# Shaping a minibinder against a probable inosine/xanthosine triphosphatase

The surface this binder covers is mostly loops and helical segments, with hydrophobic side chains scattered among charged ones. It belongs to a probable inosine/xanthosine triphosphatase from unclassified Methanomassiliicoccales, and the binder is a two-helix protein of 68 residues. All structures and binding effects here are computed, not measured.

Target sequence: MELVRVNYVLAEDYLPISSTRILAGEIDTEGKLSRPLRVIVGSTNPIKITAVKSVMERVLRSCEISNLKVVTSVGEQPFGDATLIGAKERAQAALKHGDLGVGIEAGVFEREDGLYDIQYCAITDRAGWITVGHGSGFRYPPRVAEMVKSSMTVGQAFEKIHGISNIGMKEGAIGFLTKGMLTRELLTEQSVMAAMIPRMKVDLYTDI

Starting binder: MTKEEKKEELRKEMKRVLRELREEYERYLEENPDLSKEERKEVYEEYEETVMYYYNKFQALFIEIDES

In silico complex, binder last:
């Protein structure tokens, strides 16, 4: 197939003509960035940072992971649509310091059979493209859900019922519930990978 | 031109390039209806690799605009 010849002609005709200084030293002969892609996580949470690193090292040819603290307009336990709003805010703040900004937020979602923990990831880039994904989530225990509906955090509810503190750090509620068989890191990786899917199949996700 | 104006022109250029790639791919399939299942898969994979090549190239250019 002759797509490679067409691609070289189109790219070289448009890219070198319009921006020779921009191309100098930053793009190799294969049309790739000549340095690691700077991926910035909009959080100081080590679980989120580790999850982003795990996914990006599998998906990107070359990347460097760093992070920064972000204060969002949403609370620590967003409900519904506020979850994605917070994730996008974290991603946009992170983007100011790198090439990709990554924002991750776990939120509370009401379903027919109860309340769910669902983690959203938003990824932004210098083109202004935002891609979004979420993990599998899990249903809260009914007593925890009742306490959360009464304005308690999930961590507070678990502590009150079972005397367990630090639920939100290494294992989280899901690690406790599954005796470590499913972890918060794995749920977080799912959200990050899902947000990367459109960037792995650009022709399928770009409206042209 | 401002950075945002340059980026908007680059978005238009990226859309045009991706559209031309898709049209060429679709035309190739139409002109070669007797391809085996394996050959169709290889053609798609080459097309997708080409799309990803240009996507990465455009991403690098967006970065350069901001850093210029």
């Amino acid at each position: 197939m002759e797509l490679v010849r067409v691609n070289y002609v189109l790219a070289e005709d448009y890219l070198p003509i319009s921006s020779t200084r921009i191309l100098a030293g930053e793009i190799d002969t294969e049309g790739k960035l000549s340095r690691p892609l700077r991926v910035i996580v909009g959080s100081t949470n080590p679980i989120k940072i580790t999850a982003v690193k795990s996914v990006m090292e599998r998906v990107l040819r070359s990347c460097e992971i760093s992070n920064l603290k972000v204060v969002t307009s949403v609370g620590e336990q967003p409900f519904g649509d506020a979850t994605l709003i917070g994730a996008k805010e974290r991603a946009q703040a992170a983007l100011k310091h790198g090439d990709l900004g990554v924002g991750i937020e776990a939120g509370v979602f009401e379903r027919e059979d109860g309340l769910y923990d669902i983690q959203y990831c938003a990824i932004t880039d210098r083109a202004g493209w935002i891609t979004v994904g979420h993990g599998s989530g899990f249903r809260y225990p009914p007593r925890v859900a009742e306490m959360v509906k009464s304005s308690m955090t999930v961590g507070q509810a678990f502590e009150k019922i079972h005397g367990i503190s630090n639920i939100g750090m290494k294992e989280g509620a899901i690690g406790f519930l599954t005796k470590g068989m499913l972890t918060r890191e794995l749920l977080t990786e799912q959200s990050v990978m899902a947000a990367m899917i459109p960037r792995m199949k650009v022709d399928l996700y770009t409206d042209i | 031109m401002t950075k945002e104006e340059k980026k908007e022109e680059l978005r238009k250029e990226m859309k045009r390039v991706l559209r031309e790639l898709r049209e060429e791919y679709e035309r190739y399939l139409e002109e070669n209806p007797d391809l085996s299942k394996e050959e169709r898969k290889e053609v798609y994979e080459e097309y997708e690799e080409t799309v990803m090549y240009y996507y990465n190239k455009f991403q690098a250019l967006f970065i350069e605009i901001d850093e210029s």

Each design is made from, and compared with, the best so far, called the template.

## 1. Positions 48, 53, 57 and 62

What happens to predicted affinity when E48→K, Y53→F, K57→R and F62→L enter helix 2? It falls sharply, and no reliable pose emerges. In the template, E48 forms a salt bridge with target K201, Y53 and K57 lie against target G31, and F62 rests on target R126 and A127. A lysine at 48 might repel K201, but no single replacement can be blamed.

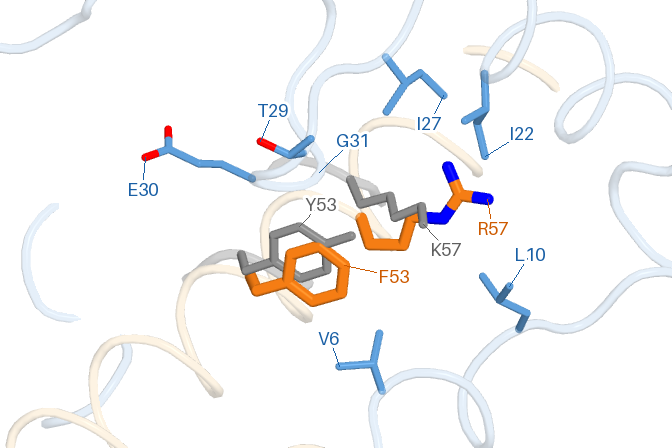
K57→R and Y53→F near target I27, E30 and G31, with old side chains gray, new ones orange and target residues blue. Only one of the repeated predictions is pictured each time, with dashes for its possible hydrogen bonds; the text follows the consensus of the predictions, so the two can differ.

## 2. Position 59

How would a binder differing only by Q59→R compare? Its predicted affinity is comparable, so the template stays. On helix 2, the glutamine hydrogen-bonds to target D125. Arginine might seem a natural partner for that acid, but the pose shifts and it leans on target L37 instead.

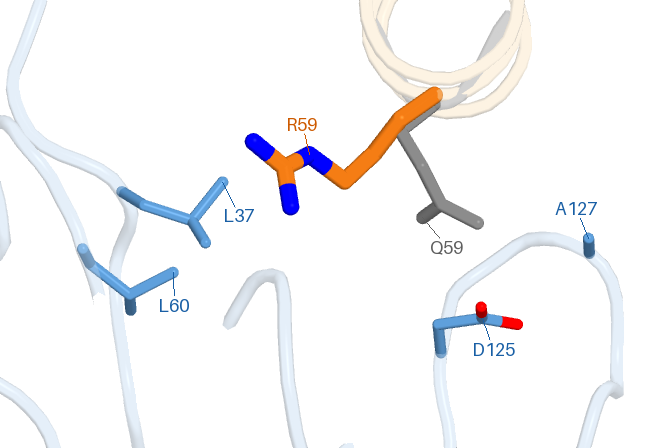
Q59→R with target L37 and D125.

## 3. Positions 24, 28, 46 and 48

What is the net effect of E24→A and Y28→K in helix 1, with E46→F and E48→S in helix 2? A gain in predicted binding, and this design becomes the template.

Positions 24, 28 and 46 previously make little or no contact. Now A24 grazes target Y14, K28 meets target V9 and pairs with D13, and F46 lies against target L10 and Y14. S48 gives up the salt bridge to target K201 but hydrogen-bonds to both K201 and D203, removing an acid from beside an acid. Any of these could contribute.

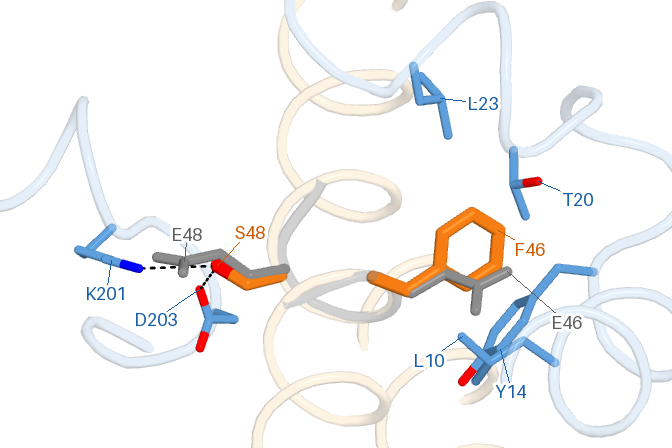
E46→F and E48→S with target L10, Y14, K201 and D203, the old binder overlaid on the new pose.

## 4. Position 57

Is K57→L one to keep, cut or shrug at? A shrug: predicted binding is flat, and the lysine stays. It only brushes target E30 and G31, while leucine settles against G31. A glycine offers little surface to bury, which may explain the indifference.

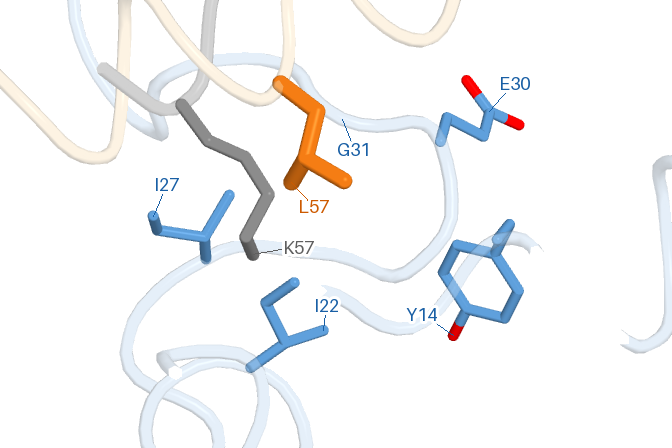
K57→L with target E30 and G31.

## 5. Position 52

How does M52→H rate? Most likely harmful to predicted binding, so it is dropped. The methionine, midway along helix 2, rests on target M200 and V202. Histidine keeps those contacts, adds K201 and hydrogen-bonds to the target backbone, yet the pose shifts. Perhaps a rigid ring fits less easily than a flexible chain.

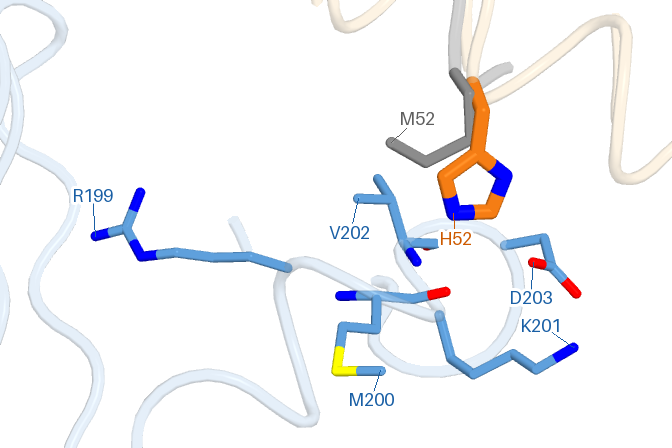
M52→H with target M200, K201 and V202.

## 6. Position 63

What does I63→Q do to predicted affinity? It falls, and the template stands. Late in helix 2, isoleucine nestles against target L33, D99 and R126. Glutamine keeps only R126 of these and hydrogen-bonds to target R35, while binder K7 and R11 lose their hydrogen bonds to the target backbone. Hydrophobic packing here may help seat both helices.

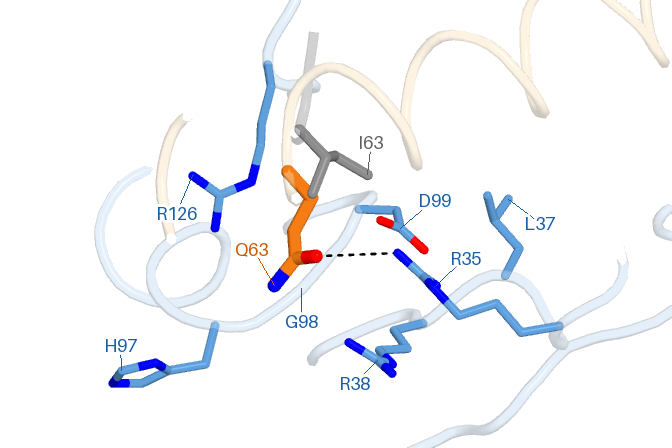
I63→Q with target R35, D99 and R126.

## 7. Position 42

Imagine the template with only E42→K: how would it compare? Predicted affinity is roughly unchanged, and the replacement is not kept. The glutamate, early in helix 2, just skims target L3, and lysine finds no lasting partner. Charge seems to matter little at this edge.

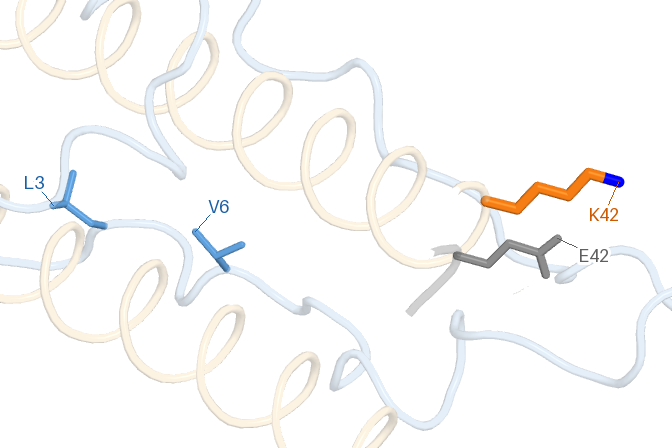
E42→K with target L3 and V6.

## 8. Position 62

What is the net effect of F62→H? A large loss in predicted binding, so phenylalanine remains. Both rings lie on target R126 and A127, but with histidine the pose moves, and binder K7 and Y55 lose hydrogen bonds to target R126 and R199 respectively. The smaller, more polar ring probably covers the arginine's long side chain and the alanine less well.

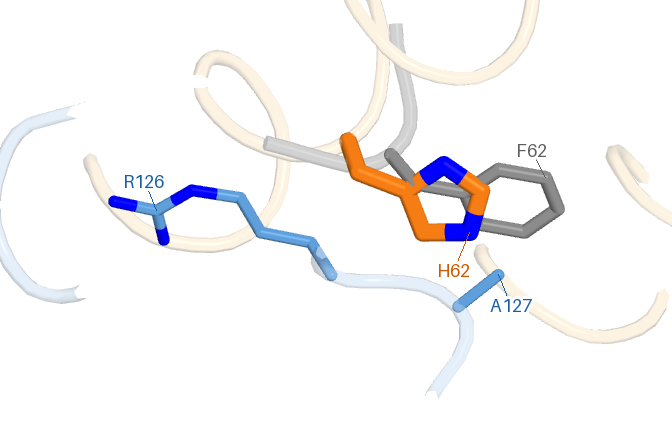
F62→H with target R126 and A127, the old binder overlaid on the new pose.

## 9. Position 66

What is the call on D66→H? Indifferent: predicted binding is level, and the template is unchanged. Near the end of helix 2, both residues touch target R126. Histidine adds a hydrogen bond to it, while binder K7 and E67 lose their links to that residue, so the changes may cancel.

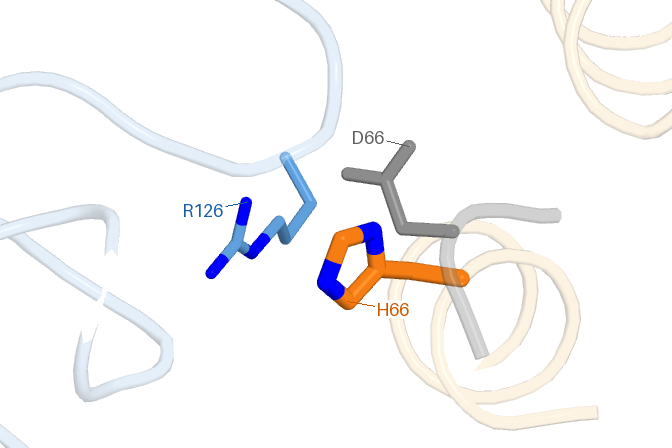
D66→H with target R126.

## 10. Position 56

How should we rate N56→L? Probably harmful to predicted binding, and it is discarded. Neither side chain holds a contact with the target from this spot on helix 2, so local contacts do not explain the result. The effect may be indirect, since the pose shifts and binder I63 leaves target L33.

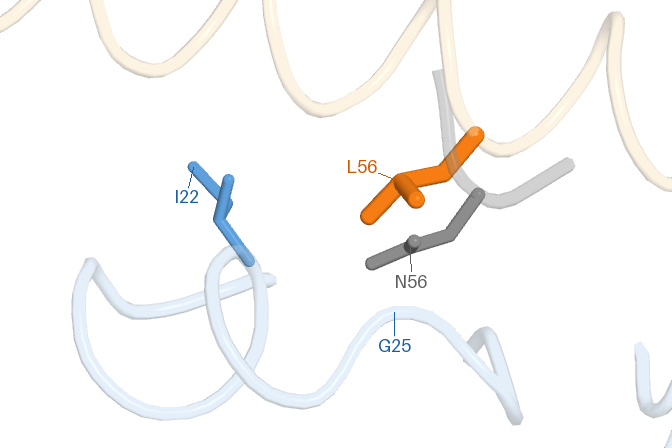
N56→L with target I22 and G25.

## 11. Position 52 again

What happens to predicted affinity with M52→N? It holds steady, and methionine stays. Asparagine gives up packing on target M200, keeps V202 and hydrogen-bonds to the backbone of both. Histidine makes the same hydrogen bonds and fares worse, so the difficulty there is more plausibly shape or bulk than polarity.

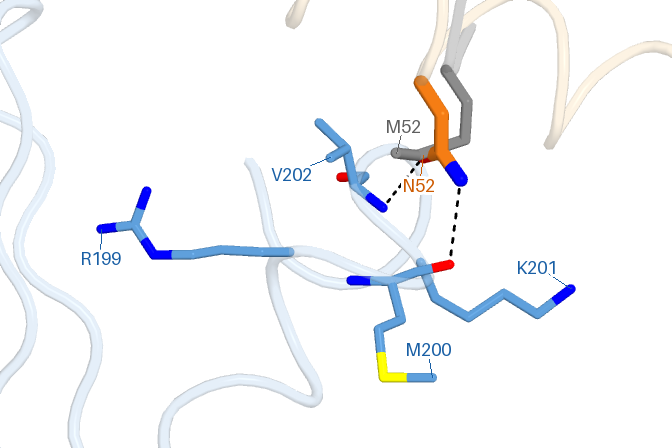
M52→N with target M200 and V202.

## 12. Positions 46, 47, 48 and 57

How would a version carrying F46→I, Y47→F, S48→R and K57→E compare? Its predicted affinity is lower, and it is set aside. I46 loses the packing on target L10 and Y14, and R48 trades serine's hydrogen bonds for a positive charge beside target K201. F47 still touches target D203, and E57 gains a salt bridge with target K32. Positions 46 and 48 are the likelier culprits, though neither is tested alone.

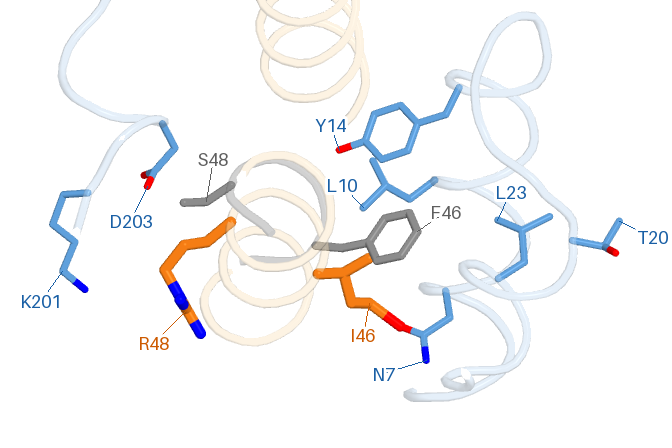
F46→I and S48→R with target L10, Y14, K201 and D203.

## 13. Positions 18, 42, 49 and 62

What is the net result of L18→I, E42→D, E49→D and F62→M? A loss in predicted binding, so none is carried forward. On helix 1, I18 still grazes target V202 but no longer I208. Neither aspartate holds a target contact, and M62 covers target R126 and A127 as phenylalanine does. Losing the ring may matter, but so may aspartate's weaker preference for helices.

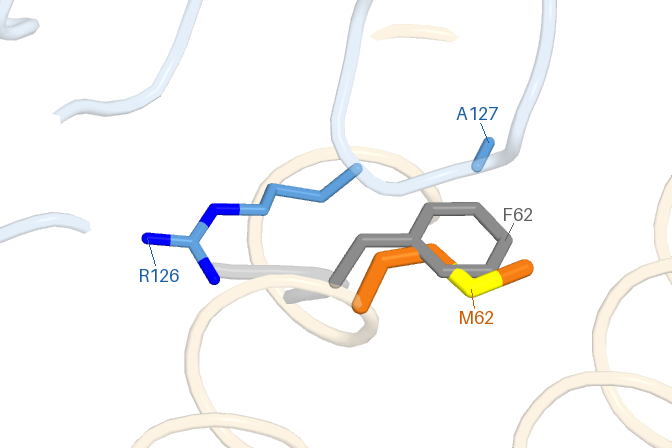
F62→M with target R126 and A127.

## 14. Positions 21, 24, 28 and 42

Should we keep or cut L21→I, A24→G, K28→N and E42→D? Cut them: predicted binding worsens. Positions 21 and 24 lose touch with target Y14, and position 42 with target L3. N28 only brushes target N7, where lysine reaches V9 and D13. Helix 1 seems to lose its hold on the target's N-terminal segment, and glycine may also loosen the helix, but the effects cannot be separated.

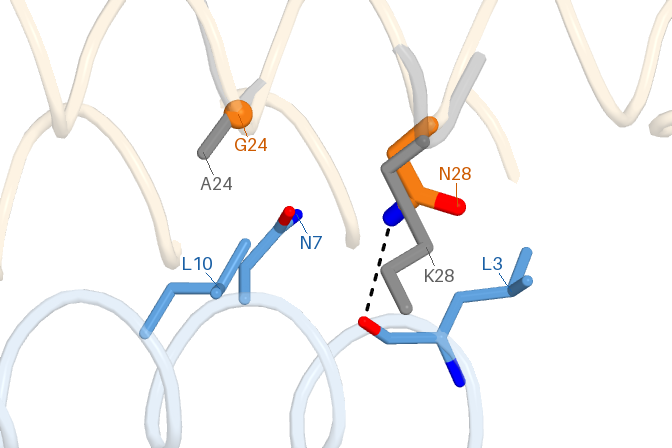
K28→N and A24→G with target L3, N7 and L10, the old binder overlaid on the new pose.

## 15. Position 14

How does M14→Y rate? Most likely beneficial to predicted binding, and it becomes the template. The methionine on helix 1 hardly reaches target I208, whereas tyrosine packs against target W129, plausibly because one broad ring suits another. As the pose adjusts, binder K15 hydrogen-bonds to the backbone of target I208 and binder R27 pairs with target E12, although binder F46 leaves target L10.

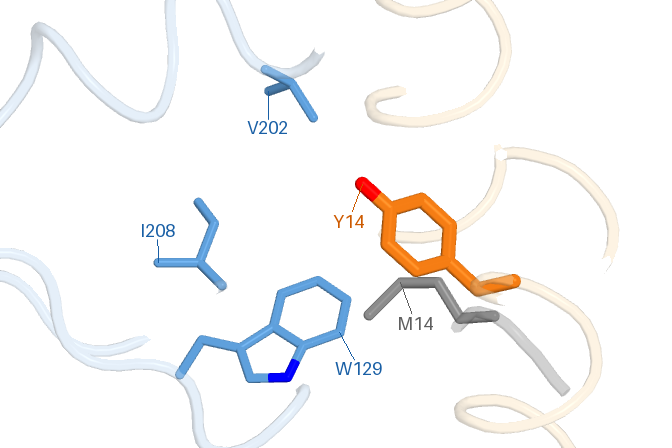
M14→Y with target W129, V202 and I208.

## What this target wants

The best design overall carries M14→Y, E24→A, Y28→K, E46→F and E48→S. It is predicted to bind far better than the starting binder, with a confidently modelled interface.

Final binder: MTKEEKKEELRKEYKRVLRELREAYERKLEENPDLSKEERKEVYEFYSETVMYYYNKFQALFIEIDES

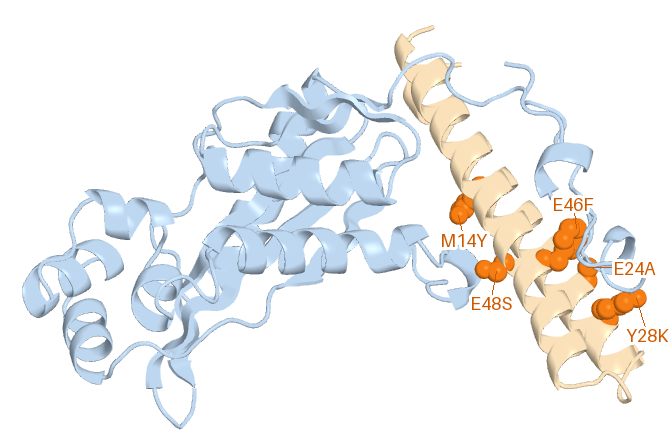
The final complex, with the target pale blue, the binder pale orange and side chains that differ from the start as orange spheres.

The predictions favor hydrophobic side chains at several separate patches. Single replacements give the clearest support to phenylalanine at binder position 62 over target R126 and A127, isoleucine at 63 against target L33, and tyrosine at 14 against target W129. Position 52, beside target M200 and V202, accepts methionine or the compact asparagine.

The support for A24, K28, F46 and S48 is collective. It suggests a small residue at 24, a long one at 28 and an aromatic ring at 46 facing the target's N-terminal segment, with a small, neutral hydrogen-bonding residue at 48 near target K201 and D203. Binder Y55, lying on target W129, R199 and V202, also looks central but is never varied. Positions 42, 57, 59 and 66 tolerate the single replacements tried.

The predictions argue against histidine at 52 or 62, glutamine at 63 and leucine at 56, and more tentatively against a positive charge at 48. On this surface, a new hydrogen bond or salt bridge is not enough to raise predicted affinity, particularly when it comes with a loss of packing.